# Side-chain replacements in a nanobody against 5-carboxymethyl-2-hydroxymuconate Delta-isomerase

Target, an alphaproteobacterial enzyme: MPHVVIEYFTEDPLDRTAVLQTALDTAAGSGVMNRADIKVRLVPSEAILMGDGRSSFLHVTISMLTGRTDEAKLAVAQAMTGALRDLCPQIGAISTDIRDMNPACYKKSLAE

Starting nanobody: QVKLEESGGGLVQAGGSLRLSCAASGRTFSIALVGWFRQTPGKERELVAAIIIAIGRKHYADSVKGRFTISRDNAKSTVYLQMNSLKPEDTAVYYCAALVKGEGDFYWGPGTQVTVSS

In silico complex, binder last:
Amino acid sequence: MPHVVIEYFTEDPLDRTAVLQTALDTAAGSGVMNRADIKVRLVPSEAILMGDGRSSFLHVTISMLTGRTDEAKLAVAQAMTGALRDLCPQIGAISTDIRDMNPACYKKSLAE
Amino acid sequence: QVKLEESGGGLVQAGGSLRLSCAASGRTFSIALVGWFRQTPGKERELVAAIIIAIGRKHYADSVKGRFTISRDNAKSTVYLQMNSLKPEDTAVYYCAALVKGEGDFYWGPGTQVTVSS
């Protein structure tokens, strides 16, 4: 089940609710994952040092079960990066990576 | 099943414009994302533009931003790629592709050739 983890650092204003909502809508709209299963979260970095001298970043890791082609995953990653770039023009670097989870080693429990 | 068919390719001079069409048939209500890919001989396919149907969100490769526009006509199950300010490096076979809800791979059209002469 998809986990969308957004690691970031910025000293400029960031609309956290809009970032979370945009990421959820983009991931759900892609067709490769079910909206009800998506878990989106923000993880702030305490400090950064970037080799190219940029002072802000936003990096999305999407973890989902296997079964999608690289072309489908790339389309999702490009859609996510583009959506967040449009939302956050002030962020120096934005990137998205998609990782497969092994279904034989993944379990979820939902409280009723 | 989803079937895709491209049209509108051809030969155009640099600086010119073309409009590609991708007609979808079959279970078109299940399409979640439509993309335009292009491929030149000896290179991997490049995702040029995409649209997420449910939210209307559009995405473009850096090489075509500001020149290409993806759009759709929901009533006719057709997606378009308007290509303006064409350059010789835009010469490629252009493929329409669709991701269907719950599936993990694209359905592909047969492709249409675009040739931009200098």

The site comprised two helical stretches of the target, Thr22 to Ser30 and Glu71 to Asp86, and the adjoining loops bearing Gly31 and Thr69. The nanobody met it mainly through its CDR2 and CDR3 loops, helped by framework Leu47. Numbering is sequential along each chain and follows no antibody scheme.

All structures were computed, and every effect on binding was a prediction drawn from the modelled interface, not a measurement. Each variant was compared with the template, the best design up to that point.

## Phe106→His

Phe106→His was predicted to destabilize the complex severely. In the template, this CDR3 phenylalanine lay against the target's Glu71, Ala72 and Ala75, whereas the variant could not be placed with confidence. Alanine methyl groups offer no hydrogen-bonding partners, so the smaller, more polar imidazole probably made a poor cover for them.

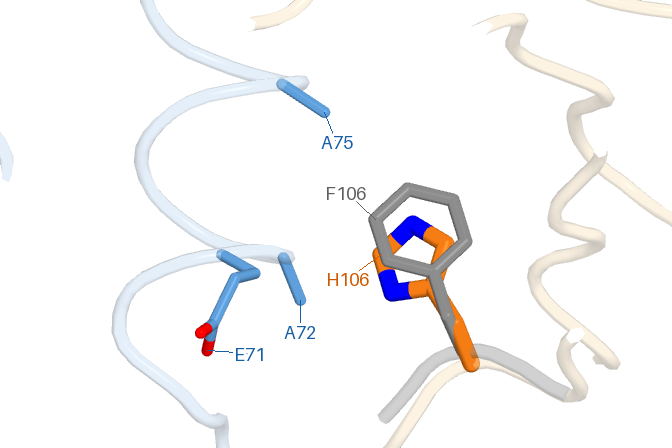
Phe106→His laid onto the template's pose near Glu71, Ala72 and Ala75, with the old side chain gray, the new one orange and target residues blue. Dashes in these pictures mark polar contacts in a single prediction; the text counts only contacts that most of the models share.

## Ala32→Leu

A large loss of stability was predicted for Ala32→Leu in CDR1. The alanine only grazed the target's Gly29, Ser30 and Gly31, and with leucine no reliable binding mode emerged. A light contact need not mean spare room: a methyl group may have been about all that fitted here.

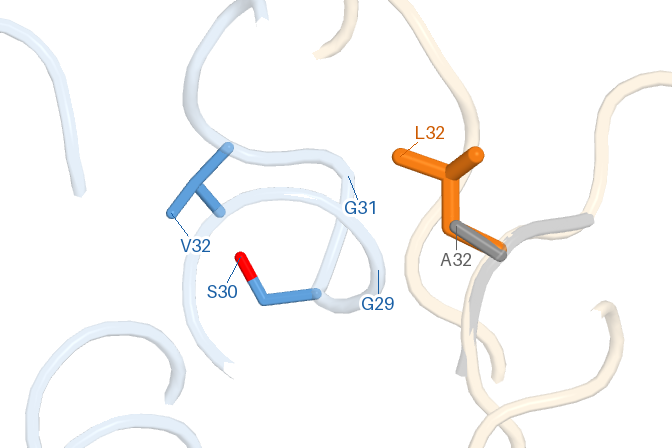
Ala32→Leu laid onto the template's pose beside the target's Gly29, Ser30, Gly31 and Val32.

## Asp105→Phe

Asp105→Phe in CDR3 was predicted to stabilize the complex, and the variant became the template. The aspartate had packed against and hydrogen-bonded to the target's Thr69, but it also held a negative charge near the target's Glu71. Phenylalanine merely brushed Thr69, so relief of charge repulsion seems a likelier explanation than new packing by the ring. Elsewhere, nanobody Leu33 gained contact with the target's Ala75, while nanobody Ile55 drew back from Asp25.

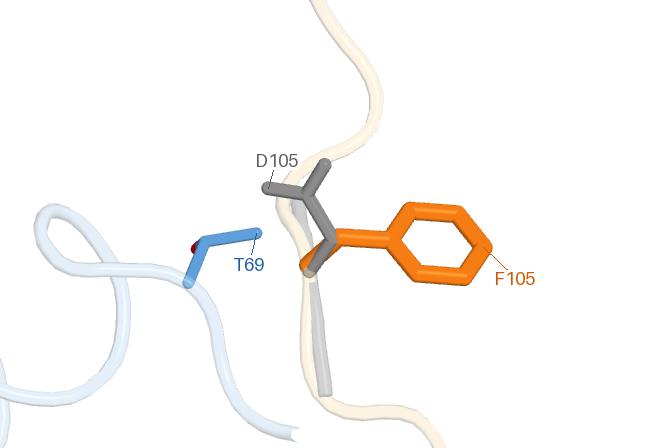
Asp105→Phe beside the target's Thr69.

## Gly104→Tyr

With Gly104→Tyr, the complex was predicted to be much less stable. This CDR3 glycine hydrogen-bonded through its backbone to the target's Thr69, including a main-chain to main-chain bond. The tyrosine variant had no dependable pose. Such a close approach may leave no space for a side chain, or may require backbone angles that only glycine adopts easily.

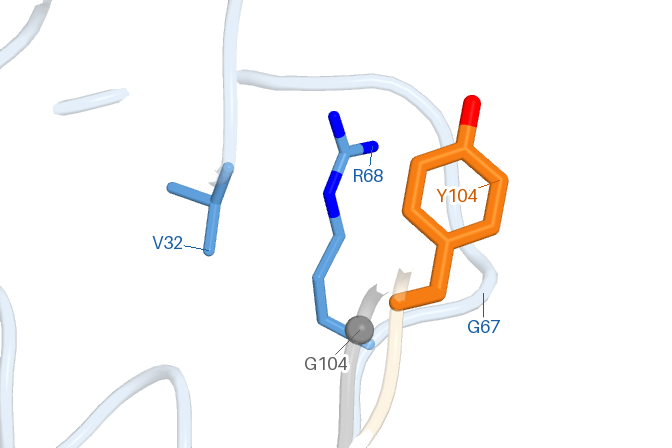
Gly104→Tyr near the target's Val32, Gly67 and Arg68.

## Phe106→Leu

Phe106→Leu was predicted to destabilize the complex greatly. The ring's packing on the target's Glu71, Ala72 and Ala75 gave way to an uncertain arrangement of the two chains. Leucine is nonpolar yet fared poorly, as histidine had, which suggests that this patch needed the broad, flat face of phenylalanine as well as its hydrophobicity.

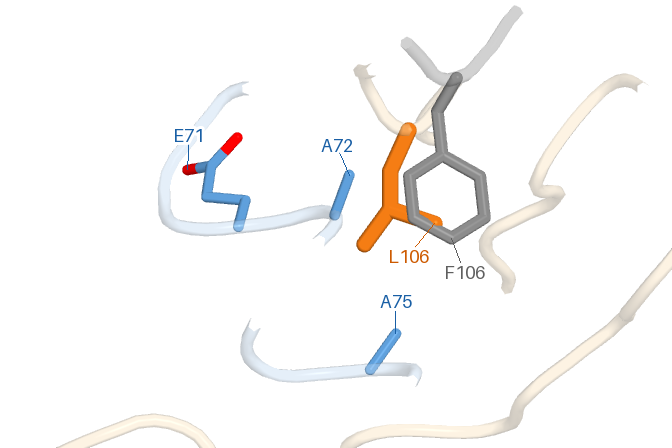
Phe106→Leu against the target's Glu71, Ala72 and Ala75.

## Gly102→Tyr

The prediction for Gly102→Tyr in CDR3 was a less stable complex. The backbone hydrogen bond to the main chain of the target's Gly31 survived, and the new ring packed against the target's Asn34. The contacts therefore did not explain the loss; a side chain here may have strained the loop.

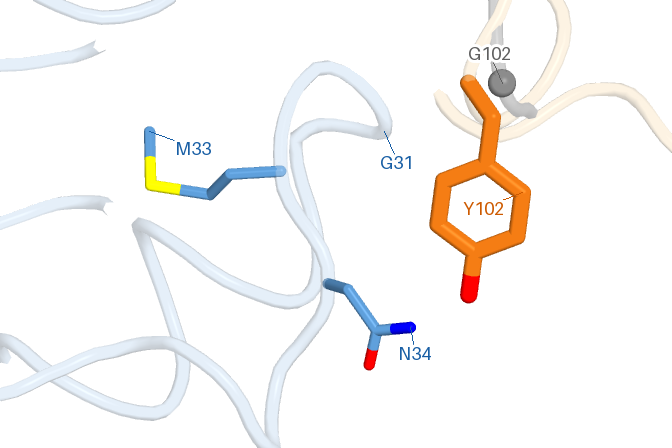
Gly102→Tyr near the target's Gly31, Met33 and Asn34.

## Gly102→His

Gly102→His was predicted to destabilize the complex. Histidine kept the backbone bond to the target's Gly31 and added a hydrogen bond to its Asn34, while nanobody Leu99 gained packing on the target's Val32. Both rings tried at this position thus added contacts to no benefit, perhaps because glycine's conformational freedom was worth more.

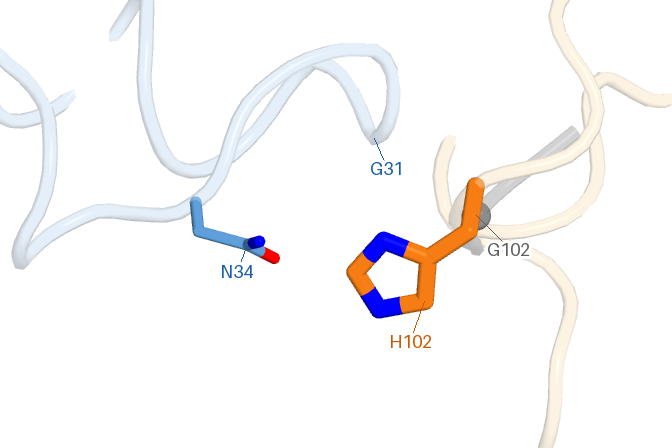
Gly102→His with the target's Gly31 and Asn34.

## Ile52→Tyr

Ile52→Tyr in CDR2 brought a steep drop in predicted stability. Isoleucine had rested on the target's Thr26 and Gly29, where the absence of a side chain lets a partner approach the helix closely. The variant found no well-defined position on the target. A long, rigid phenol probably could not fit a space suited to a compact, branched residue.

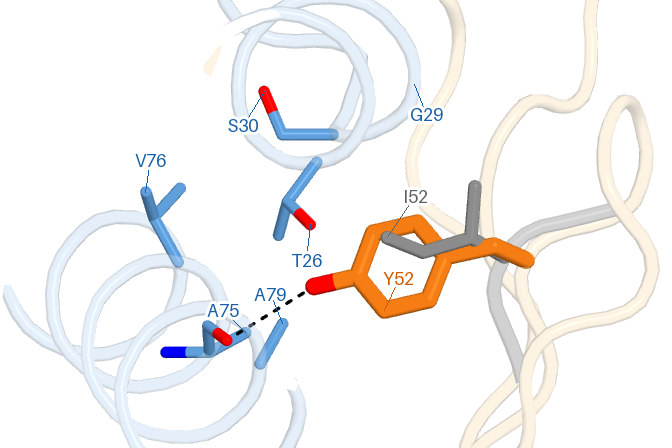
Ile52→Tyr among the target's Thr26, Gly29, Ser30, Ala75, Val76 and Ala79.

## Arg57→Met/Val100→Phe

Together, Arg57→Met/Val100→Phe were predicted to destabilize the complex heavily. Arg57 in CDR2 had packed on the target's Ala83 and formed a salt bridge with its Asp86, while Val100 in CDR3 just reached the target's Gly31. No trustworthy pose was obtained for the variant. Methionine cannot form the ion pair, and phenylalanine might crowd the target loop, but the two effects could not be separated.

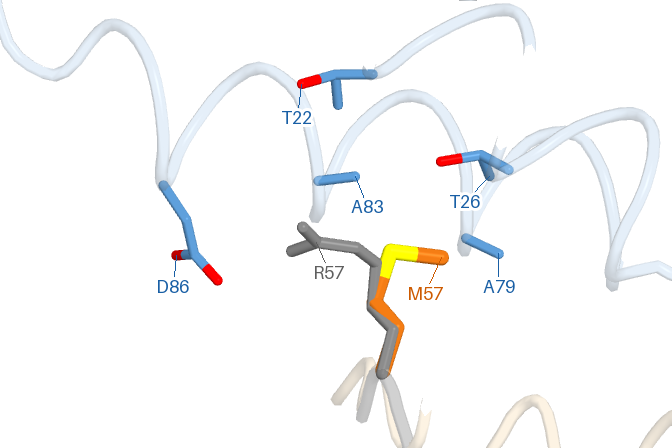
Arg57→Met near the target's Thr22, Thr26, Ala79, Ala83 and Asp86.

## Ile55→Thr

The complex was predicted to be far less stable after Ile55→Thr in CDR2. Isoleucine touched the target's Asp25 and Thr26 only lightly; threonine made no lasting contact, and nanobody Ile52 also lost its packing on Thr26. The larger nonpolar side chain may have helped to seat its CDR2 neighbour, a role that threonine's similar branching did not preserve.

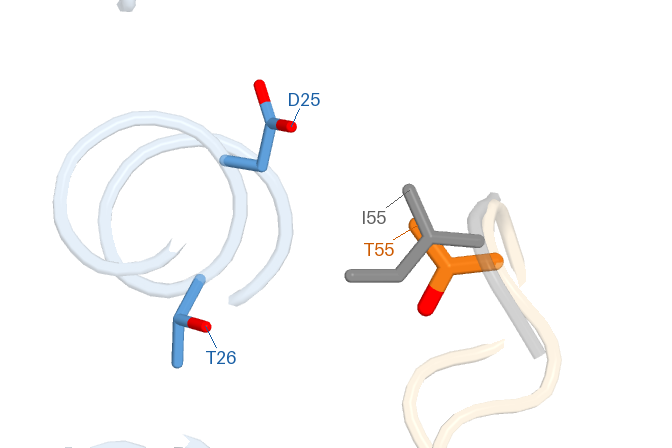
Ile55→Thr beside the target's Asp25 and Thr26.

## Leu99→Val

Shortening a CDR3 side chain by Leu99→Val was predicted to destabilize the complex. Leucine packed on the target's Ala72, whereas valine only skimmed its Ser30, Gly31 and Val32. With one carbon fewer, valine apparently could not reach the helix and filled the space less well.

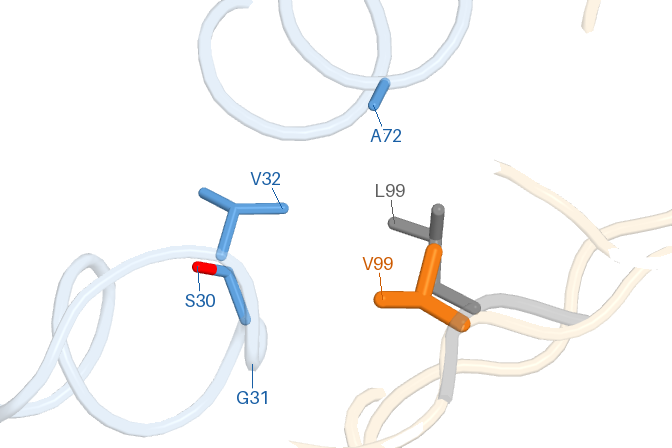
Leu99→Val near the target's Ser30, Gly31, Val32 and Ala72.

## Gly104→Asp

For Gly104→Asp, the predicted destabilization was large. Glycine's backbone bonds to the target's Thr69 could no longer be traced, because the variant's placement was uncertain. The nearby target Arg68 might have offered a complementary charge, but the outcome matched that of tyrosine, pointing to a limit of space or backbone geometry.

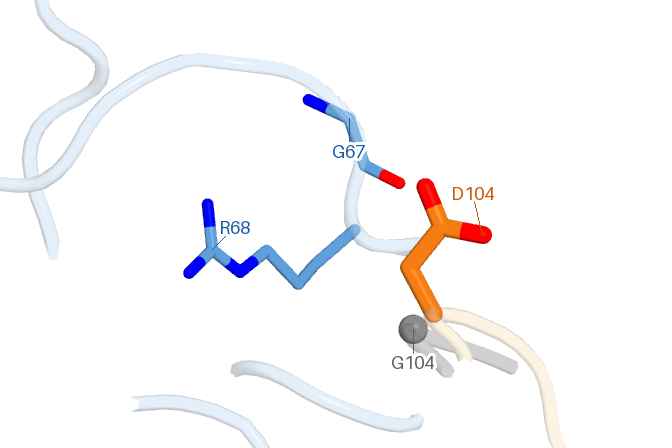
Gly104→Asp laid onto the template's pose near the target's Gly67 and Arg68.

## Ile52→Leu

Ile52→Leu was predicted to lower the stability of the complex. Leucine retained the packing on the target's Thr26 and Gly29 and also reached its Ala79, so lost contacts were not the explanation. The isomers differ in where they branch, and isoleucine's shape may have fitted better. The penalty was smaller than with tyrosine, consistent with a preference for compact aliphatic residues.

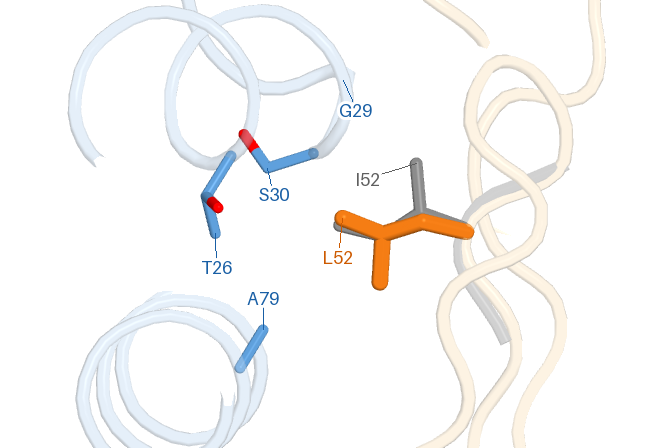
Ile52→Leu with the target's Thr26, Gly29, Ser30 and Ala79.

## Ile55→Ser

Destabilization was predicted for Ile55→Ser. Serine lost isoleucine's glancing contact with the target's Asp25 and Thr26, and nanobody Ile52 again came away from Thr26. Two small polar residues thus had the same effect on packing, supporting a need for nonpolar bulk here. The contacts did not reveal why serine cost less than threonine.

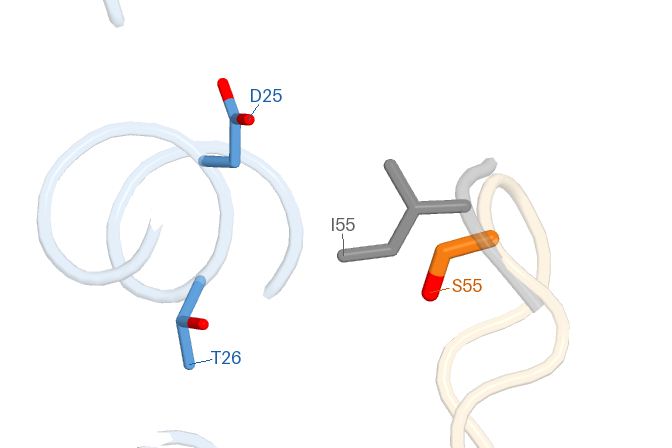
Ile55→Ser beside the target's Asp25 and Thr26.

## Phe29→Asp/Gly56→Asp

The pair Phe29→Asp/Gly56→Asp was predicted to stabilize the complex, and both replacements entered the template. Neither nanobody position, 29 in CDR1 or 56 in CDR2, made a persistent contact with the target before or afterwards. Altered loop conformation or longer-range electrostatics could have contributed, but the contacts gave no explanation, and neither replacement could be credited alone.

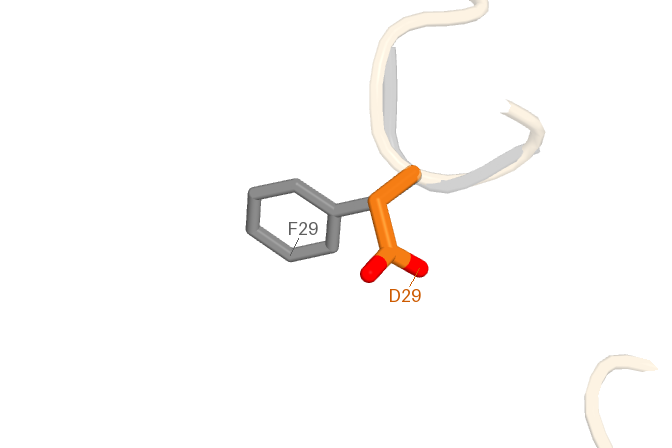
Phe29→Asp, with no target residue close enough to be drawn.

## Leu33→Phe

With Leu33→Phe in CDR1, the complex was predicted to gain stability, and this variant became the template. Leucine had packed on the target's Ala75; phenylalanine kept that contact and extended to its Ser30, plausibly because the broader ring could span the two helices. Nanobody framework Arg45 also gained a salt bridge with the target's Glu71, and Ile55 returned to the target's Asp25, although Leu99 lost its packing on Ala72. The benefit may therefore have come partly from a reseating of the interface.

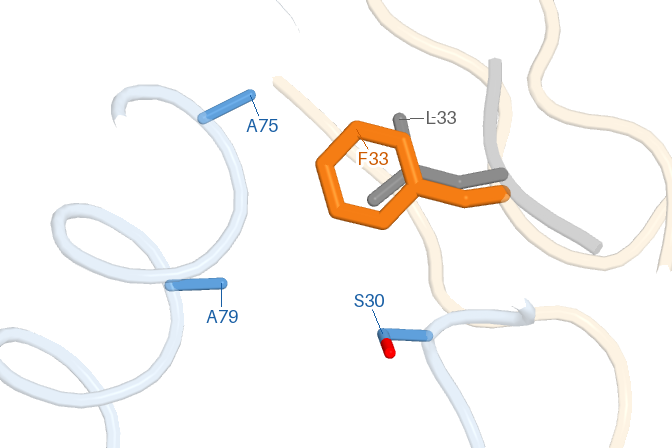
Leu33→Phe near the target's Ser30, Ala75 and Ala79.

## Gly104→Val

Gly104→Val was predicted to destabilize the complex sharply. Where glycine had held its backbone against the target's Thr69, valine left no credible binding mode. Branching next to the main chain adds bulk and restricts backbone angles, and either could have prevented that approach.

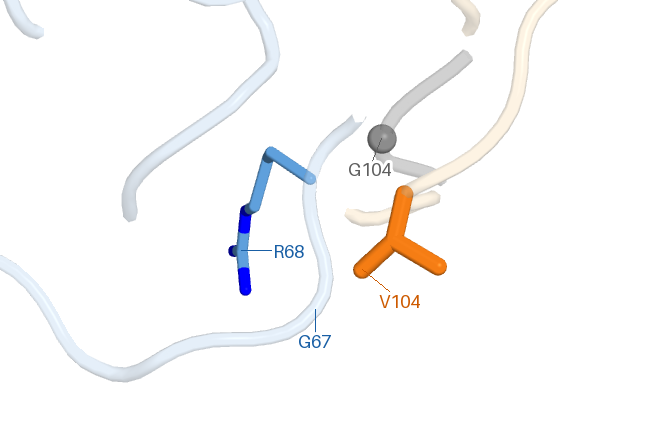
Gly104→Val near the target's Gly67 and Arg68.

## Gly104→Ser

Gly104→Ser was predicted to make the complex much less stable. The template's backbone bonds to the target's Thr69 were again replaced by an ill-defined pose. Since even this small side chain fared like tyrosine, aspartate and valine, the position appeared to require glycine itself.

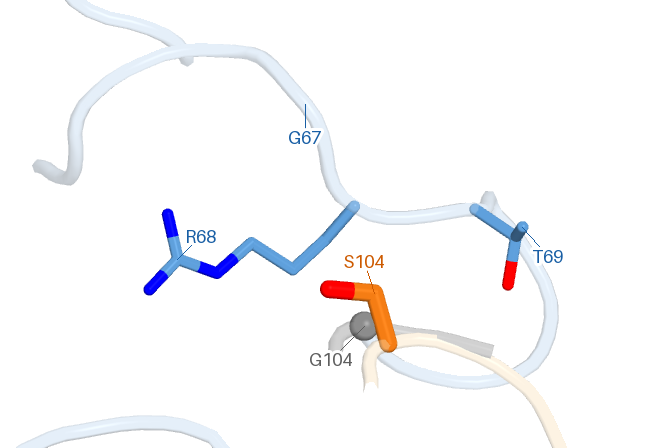
Gly104→Ser near the target's Gly67, Arg68 and Thr69.

## The final design

The best design carried Phe29→Asp/Leu33→Phe/Gly56→Asp/Asp105→Phe. Its interface was modelled with confidence, and its complex was predicted to be far more stable than the starting one.

Final nanobody: QVKLEESGGGLVQAGGSLRLSCAASGRTDSIAFVGWFRQTPGKERELVAAIIIAIDRKHYADSVKGRFTISRDNAKSTVYLQMNSLKPEDTAVYYCAALVKGEGFFYWGPGTQVTVSS

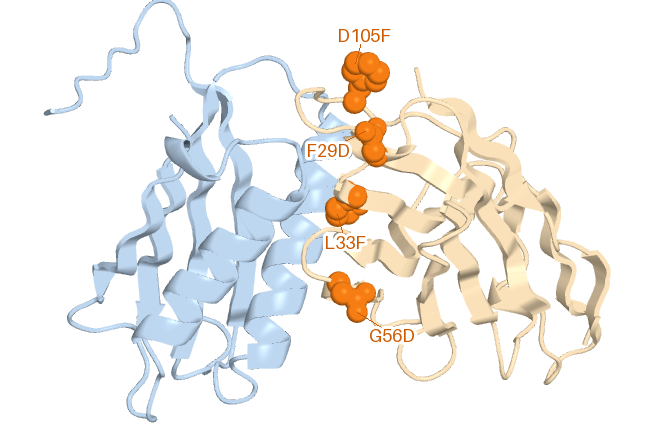
The whole final complex, with the target pale blue, the nanobody pale orange and the side chains that differ from the start as orange spheres.

## What the target wants from a binder

The predictions favored well-fitted nonpolar side chains over the target's helices. Nanobody Phe106 covered Glu71, Ala72 and Ala75, and Phe33 spanned Ser30 and Ala75; at both positions phenylalanine was preferred to leucine. Isoleucine was favored at nanobody position 52, against the target's Thr26 and Gly29, and at 55, against its Asp25. Nanobody Leu47, His59 and Arg57 completed the packing along the target helix from Ala75 to Ala83, though none was varied alone.

At the target's loops, the predictions favored backbone hydrogen bonds from nanobody glycines: Gly102 to Gly31 and, most stringently, Gly104 to Thr69. Near the target's Glu71 they favored an uncharged residue over aspartate at nanobody position 105, and the final model placed Arg45 in a salt bridge with that glutamate. Arg57's initial salt bridge to the target's Asp86 was absent from that model. The aspartates at nanobody positions 29 and 56 were supported only as a pair.

The changes to avoid, by these predictions, were side chains at nanobody position 104, rings at 102, added bulk at 32 or 52, small polar residues at 55, a shorter chain at 99 and loss of the phenyl ring at 106. Extra contacts alone did not ensure a better predicted fit.